# Fitting a helical minibinder to RuvC

How does a small protein grip a surface that mixes greasy side chains, charged groups and exposed backbone? Hydrocarbon needs covering, while any polar group that loses its water needs a new partner. This site on RuvC, the bacterial endonuclease that resolves Holliday junctions, poses both problems.

Target sequence: MRVLGIDPGTLRTGYGLVEGSRDLVRPLDYGSIATSPRDQLSLRLQKIYDAVRELIAIHRPDWVALETPFLSRNFQSALKLGQSKGVALLAAVHGGIPIAEYTPAQVKSAVTGYGSADKAQIQEMVKRILGLAETPQPADVADALAIALCHIYCHLSREQMGLRP

Starting binder: MLKERIKEELKEVKEEAESKDGFMKLMAKLKIEFAEKKLKKAKTDEELLEVLIMAKNVRYGGKPFEEIEKEVKEEFEEIKKEAQ

Folding the sequences together gives this model.
Amino acid sequence: MRVLGIDPGTLRTGYGLVEGSRDLVRPLDYGSIATSPRDQLSLRLQKIYDAVRELIAIHRPDWVALETPFLSRNFQSALKLGQSKGVALLAAVHGGIPIAEYTPAQVKSAVTGYGSADKAQIQEMVKRILGLAETPQPADVADALAIALCHIYCHLSREQMGLRP
Amino acid sequence: MLKERIKEELKEVKEEAESKDGFMKLMAKLKIEFAEKKLKKAKTDEELLEVLIMAKNVRYGGKPFEEIEKEVKEEFEEIKKEAQ
């Protein structure tokens, strides 16, 4: 099963492509989609959309996995995050790829075993699970890989327990 | 006494995880290692509850996280009574 994890942001969007089965898991590609703060927001959103479409076209993931963040106390930050997530969702829909969404607590629980894990714990677990020599940088990349791992783990755990509609 | 009871729960989960293979075994192993490290440093009931949640997450990882937390909080209170 191949999963494209996306950690949305207008300035920087993290992505992580992970292939996983009951036997093994491995990273296929990961990185960051950066936009210029000098560009209008509409052009920055277009860049995110185009980059996600290209990743889908190249890798043909079975799933796109996204995080559903908590509401920010800063309204502007929450709005921008919603906009970047929206274009990533649209890219997945246009690519014909099913979408899975997870809360931050669900991602943390799946990767570390509890829902309030800190950033360093997530990064260490991602590194160890994927056998990476170094913690992925920037942190958005590690978060995107964690989102992809969350979906793989949850999907396989449900199959093992026979919890399928 | 409470800490020792939770240590026994982790030992049981670790033994159960031996039947897993590949990725699922790797995940269980790493989560248990992390839980064991947290248990050594745990000093409060809240910290001990977190460790028990981690143990049950390994055991019941297919269940919704919220259900696991609810059930574990109830079990934690039972364990506390037994430790008295």

All structures and binding effects here are computed rather than measured, and may be mistaken. Every swap is in the binder, and each design builds on, and is compared with, the best design so far.

## Leu30→Arg

Is Leu30→Arg positive, negative or null for affinity?

Prediction: Strongly negative, most likely.

Leu30, in the binder's second helix, rests against the target's Met125, Arg128 and Ile129. With arginine, no reliable complex emerges. A positive charge probably suits neither the greasy side chains nor the neighboring Arg128. Leucine stays.

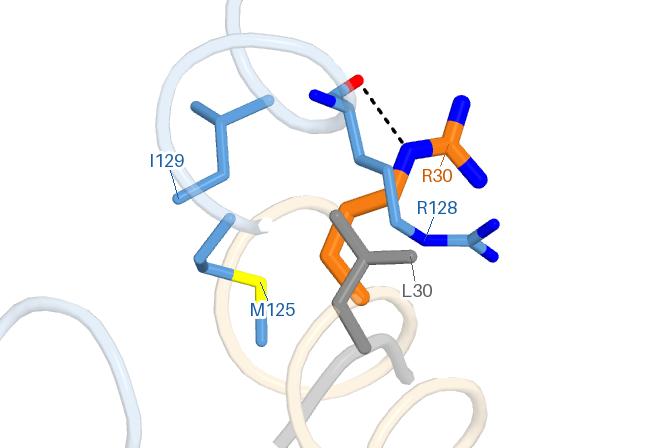
Leu30→Arg beside target Met125, Arg128 and Ile129, with the old side chain gray, the new one orange and target residues blue. Here and below, any dashes link polar atoms that lie close in one sampled model; the text follows the consensus of the predictions, so the two can differ.

## Asp21→Gln, Phe23→Asn, Lys38→Arg, Glu66→Met

We need a binder at least as good as the best design so far. Do these swaps clear that bar?

Prediction: No, they fall far short.

Phe23, early in the second helix, nestles among the target's Val25, Leu149, Ile152, Tyr153 and Leu156, while the other replaced residues only graze RuvC. The variant has no dependable placement. Putting a small polar amide into that hydrophobic patch is the likeliest cause, though it is not tested alone.

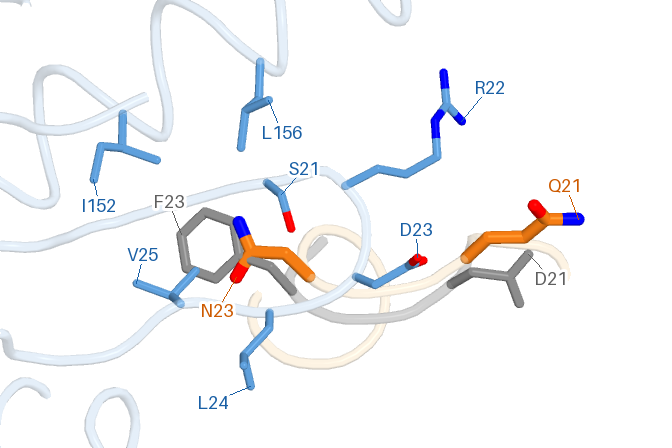
Phe23→Asn and Asp21→Gln near target Arg22, Val25, Ile152 and Leu156.

## Gly22→Asn

So if we introduce Gly22→Asn, does binding go down?

Prediction: No, it holds about steady.

Gly22, at the start of the second helix, skims the target's Arg22 and Asp23. Asparagine leans on Asp23 and forms a backbone hydrogen bond with Arg22, but the binder's Phe23 loses touch with Leu149 and Tyr153. Gains and losses may cancel, and glycine stays.

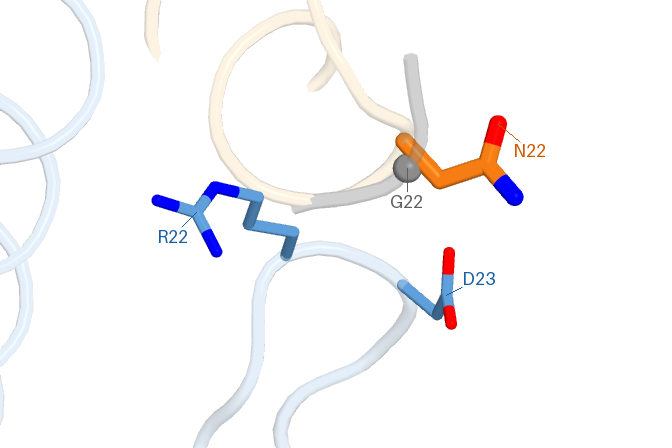
Gly22→Asn beside target Arg22 and Asp23.

## Lys31→Gly, Lys38→Tyr, Asn57→Gln, Phe65→Trp

How do these swaps rate together: positive, negative or null?

Prediction: Very negative, in all likelihood.

The binder's Lys31 hydrogen-bonds to the target's Ala110 backbone and Tyr153. Asn57, in the third helix, bonds to target Ser109, and Phe65, in the fourth, covers Ala105, Ser109 and Gly115. The modelled complex becomes uncertain. Glycine may weaken the helix and the larger residues may crowd the interface, but the effects cannot be separated.

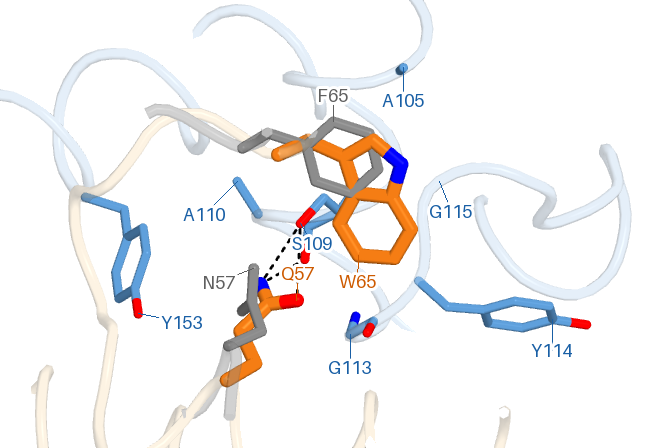
Phe65→Trp and Asn57→Gln near target Ala105, Ser109, Gly113 and Gly115.

## Met27→Asn, Leu30→Phe, Lys31→Ala, Lys56→Tyr

Does this variant at least match the best design so far?

Prediction: No, it misses by a wide margin.

Met27 lies against the target's Ile129 and Tyr153, alongside the binder's Leu30 and Lys31, while Lys56 has no lasting contact. No convincing binding arrangement survives. Making one side chain polar, another bulky and another short plausibly spoils the fit of this helix face.

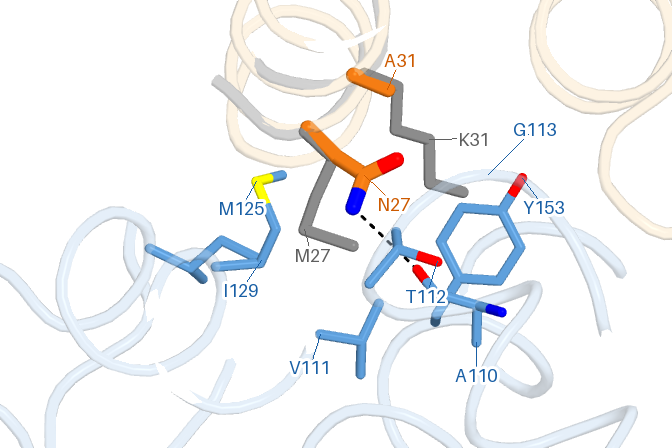
Lys31→Ala and Met27→Asn near target Ala110, Thr112, Ile129 and Tyr153.

## Leu26→Thr, Glu33→Ala, Asn57→Val, Glu66→Thr

If we make these swaps, does binding go down?

Prediction: Yes, it drops sharply.

Leu26 touches the target's Ile129, Glu33 forms a salt bridge with its Arg128, and Asn57 bonds to its Ser109. The variant cannot be placed reliably. Alanine and valine cannot supply those polar interactions, and threonine and valine are poor helix formers, so several causes are possible.

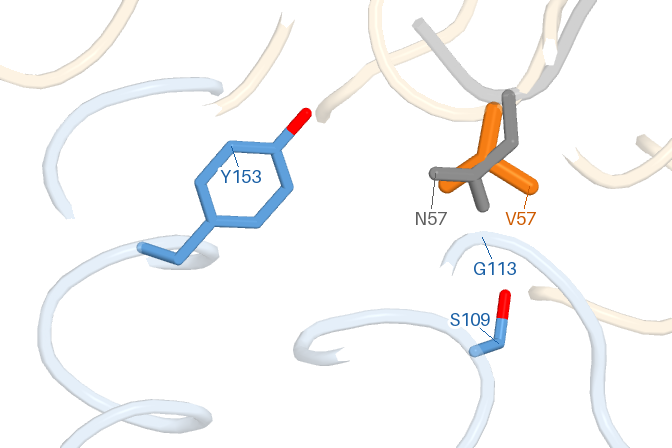
Asn57→Val laid onto the earlier design's pose, near target Ser109, Gly113 and Tyr153.

## Leu30→Ala

Would you call Leu30→Ala positive, negative or null?

Prediction: Negative, most likely.

Alanine still touches the target's Arg128 but no longer reaches Met125 or Ile129. A new backbone hydrogen bond from binder Gly22 to target Arg22 does not make up for it. Taken with the arginine result, this suggests that position 30 needs both hydrophobic character and reach.

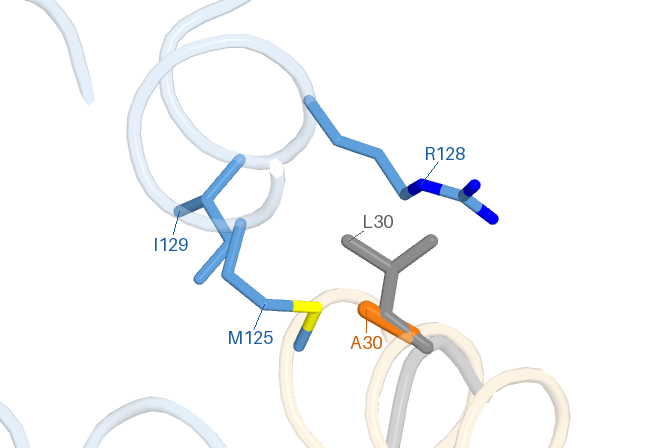
Leu30→Ala beside target Met125, Arg128 and Ile129.

## Phe23→Leu, Glu33→Met, Lys38→Asn, Ile53→Leu

We want nothing weaker than the best design so far. Does this set qualify?

Prediction: No, it falls short.

Leu23 keeps the backbone bond to the target's Arg22 and the contacts with Val25 and Leu156, but gives up Leu149, Ile152 and Tyr153. Met33 lies against target Arg128 without pairing its charge, and Leu53 only brushes Tyr114, which isoleucine rested on. Any of these losses could contribute.

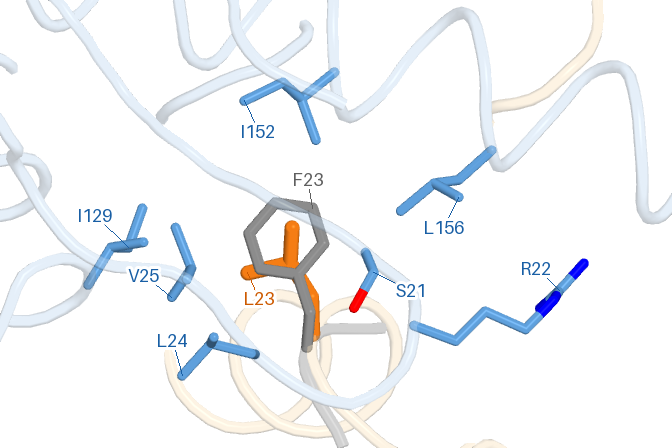
Phe23→Leu near target Arg22, Val25, Ile152 and Leu156.

## Met54→Trp

So with Met54→Trp, does binding go down?

Prediction: Yes, it drops.

Met54, in the third helix, sits against the target's Gly113. Tryptophan also reaches Thr112, Tyr114 and Gln121, and further contacts appear elsewhere. These gains do not explain the decline, although a rigid ring might fit this loop less comfortably than flexible methionine. Methionine stays.

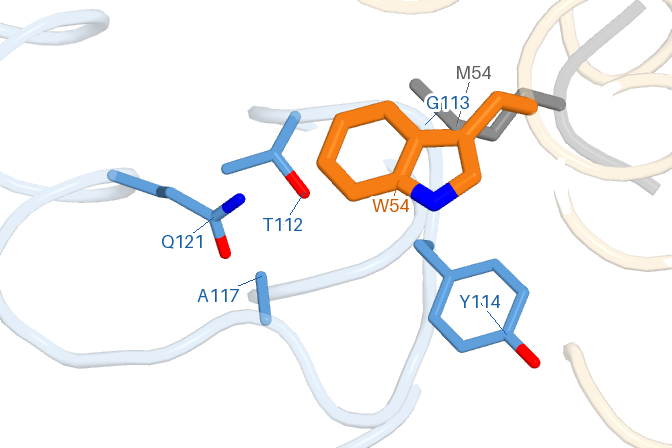
Met54→Trp near target Thr112, Gly113, Tyr114 and Gln121.

## Lys20→Met, Gly22→Pro, Lys31→His, Val72→Thr

Is this combination positive, negative or null for affinity?

Prediction: Positive, most likely.

His31 keeps lysine's hydrogen bond to the target's Ala110 backbone, adds one to the Val111 backbone, and packs against Tyr153 instead of bonding to it. Pro22 settles on target Asp23 and may stiffen the start of its own helix. Met20 is peripheral, and Thr72 has no steady contact.

Elsewhere, the binder's Asn57 switches its bond from Ser109 to the Gly113 backbone and Phe65 gains Ala110, while Phe23 loses Leu149 and Leu26 loosens from Ile129. No single swap can be credited, and all four carry forward.

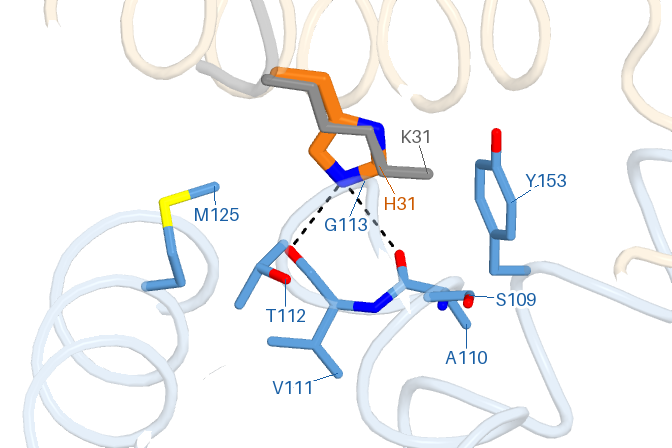
Lys31→His near target Ala110, Val111, Thr112, Gly113 and Tyr153.

## Leu30→His, Ile53→Leu, Met54→Lys, Phe65→Met

The bar is now higher. Does this variant clear it?

Prediction: No, it falls well below.

The binder's Phe65 now spans the target's Gln106, Ser109, Ala110, Tyr153 and Cys154, and Met54 lies along Gly113 and Tyr114. The variant finds no trustworthy pose. Losing the aromatic ring could matter, as could placing polar residues at hydrophobic positions 30 and 54.

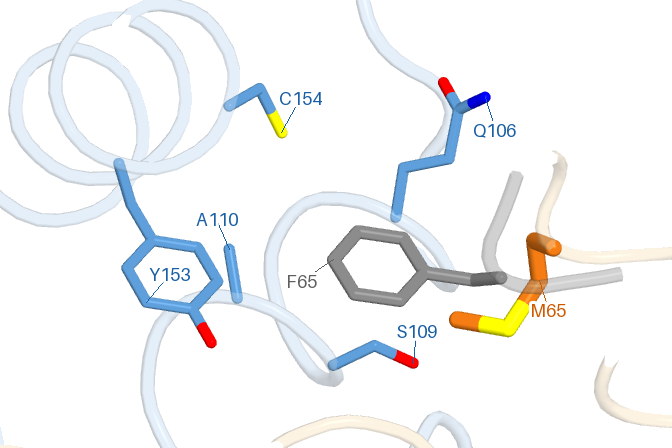
Phe65→Met laid onto the earlier design's pose, near target Gln106, Ser109, Ala110, Tyr153 and Cys154.

## Gly61→Ala

If we introduce Gly61→Ala, does binding go down?

Prediction: No, it goes up.

Gly61, in the loop between the third and fourth helices, grazes the target's Ser157 and Met161. Alanine adds only a light touch on Tyr153, but the backbone of neighboring Gly62 now hydrogen-bonds to Ser157. The methyl group may restrict the loop to a shape that favors this bond. Ala61 carries forward.

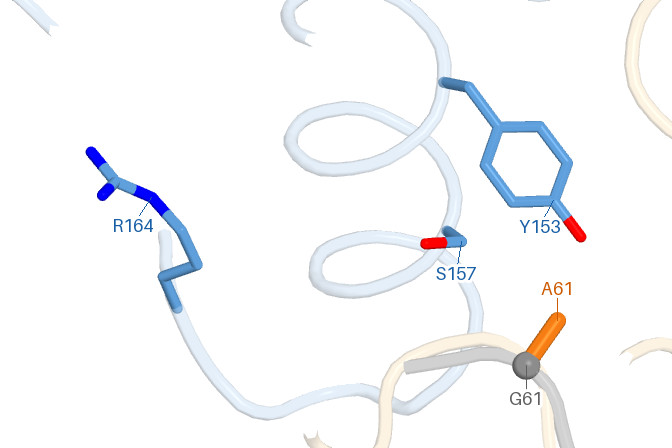
Gly61→Ala near target Tyr153, Ser157 and Arg164.

## His31→Ile

How does His31→Ile rate: positive, negative or null?

Prediction: Null, most likely.

Isoleucine keeps contact with the target's Thr112 and Gly113 but gives up the backbone hydrogen bonds and the packing on Val111 and Tyr153. Meanwhile, binder Leu26 regains Ile129 and Glu50 bonds to target Ser116, which may compensate. Histidine stays, but its hydrogen bonds appear dispensable.

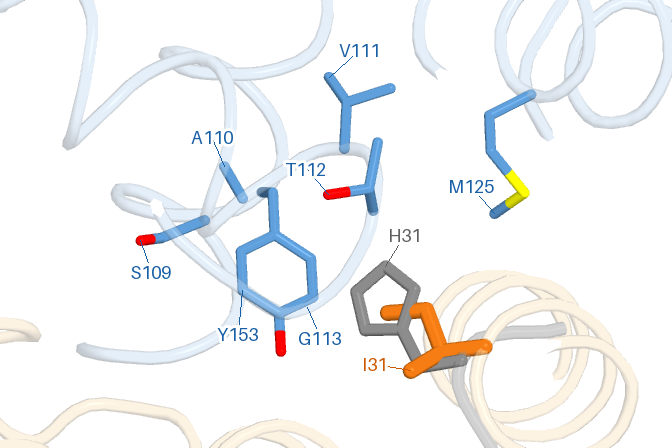
His31→Ile near target Ala110, Val111, Thr112, Gly113 and Tyr153.

## Phe34→Arg

We again need at least a match. Does Phe34→Arg deliver one?

Prediction: No, it falls far short.

Phe34, in the second helix, covers the target's Thr112 and Gln121. With arginine, the complex loses its well-defined arrangement. Although those partners are polar, their carbon atoms can support a flat ring, whereas a charged group is probably costly to bury there. Phenylalanine stays.

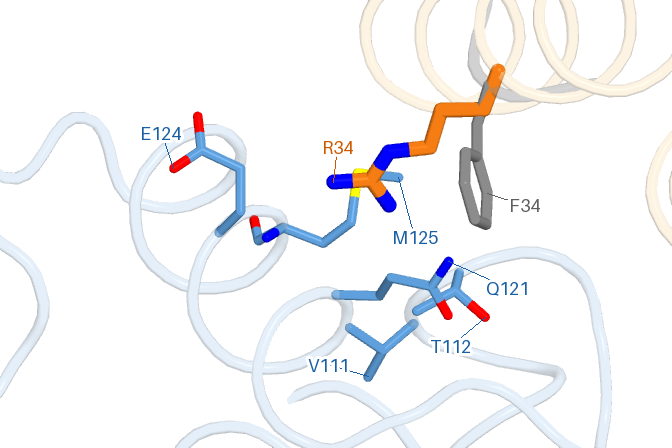
Phe34→Arg laid onto the earlier design's pose, near target Thr112, Gln121 and Met125.

## Leu26→Val, His31→Val, Glu50→Ile, Glu69→Asp

So if we make these swaps, does binding go down?

Prediction: Yes, it drops steeply.

Glu50, in the third helix, hydrogen-bonds to the target's Tyr114, which isoleucine's side chain cannot do. Leu26 and Glu69 are only lightly engaged. No credible pose results. Since Ile31 is tolerated, losing histidine's bonds seems an insufficient explanation; the lost Tyr114 bond or less stable helices may contribute.

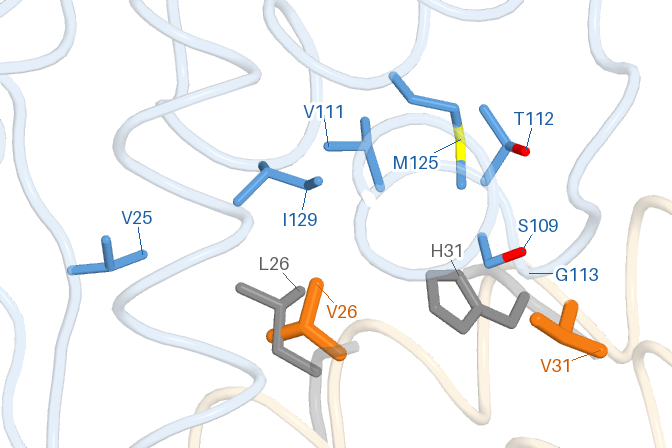
His31→Val and Leu26→Val laid onto the earlier design's pose, near target Val25, Thr112, Gly113 and Ile129.

## What this target wants

The best design overall carries Lys20→Met, Gly22→Pro, Lys31→His, Gly61→Ala and Val72→Thr, and is predicted to bind far better than the start.

Final binder: MLKERIKEELKEVKEEAESMDPFMKLMAKLHIEFAEKKLKKAKTDEELLEVLIMAKNVRYAGKPFEEIEKETKEEFEEIKKEAQ

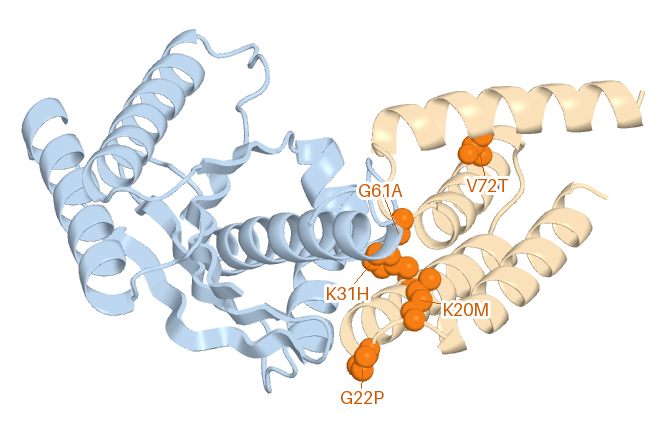
The final complex, with the target pale blue, the binder pale orange and the side chains that differ from the start as orange spheres.

The predictions favor a hydrophobic face on the binder's second helix. Single swaps support leucine at 30, against the target's Met125, Arg128 and Ile129, and phenylalanine at 34, against Thr112 and Gln121. Phe23, Met27 and the fourth helix's Phe65 also look important around target Tyr153, though they are changed only in combinations.

Around that core, the modelled interface pairs binder Glu33 with Arg128, Glu50 with Tyr114 and Asn57 with the Gly113 backbone. Position 31 accepts histidine or isoleucine, and alanine at 61 is favored over glycine, perhaps for shaping the loop toward target Ser157.

The predictions argue against arginine at 30 or 34, shrinking 30 to alanine, and enlarging 54 to tryptophan, even though that ring touches more of RuvC.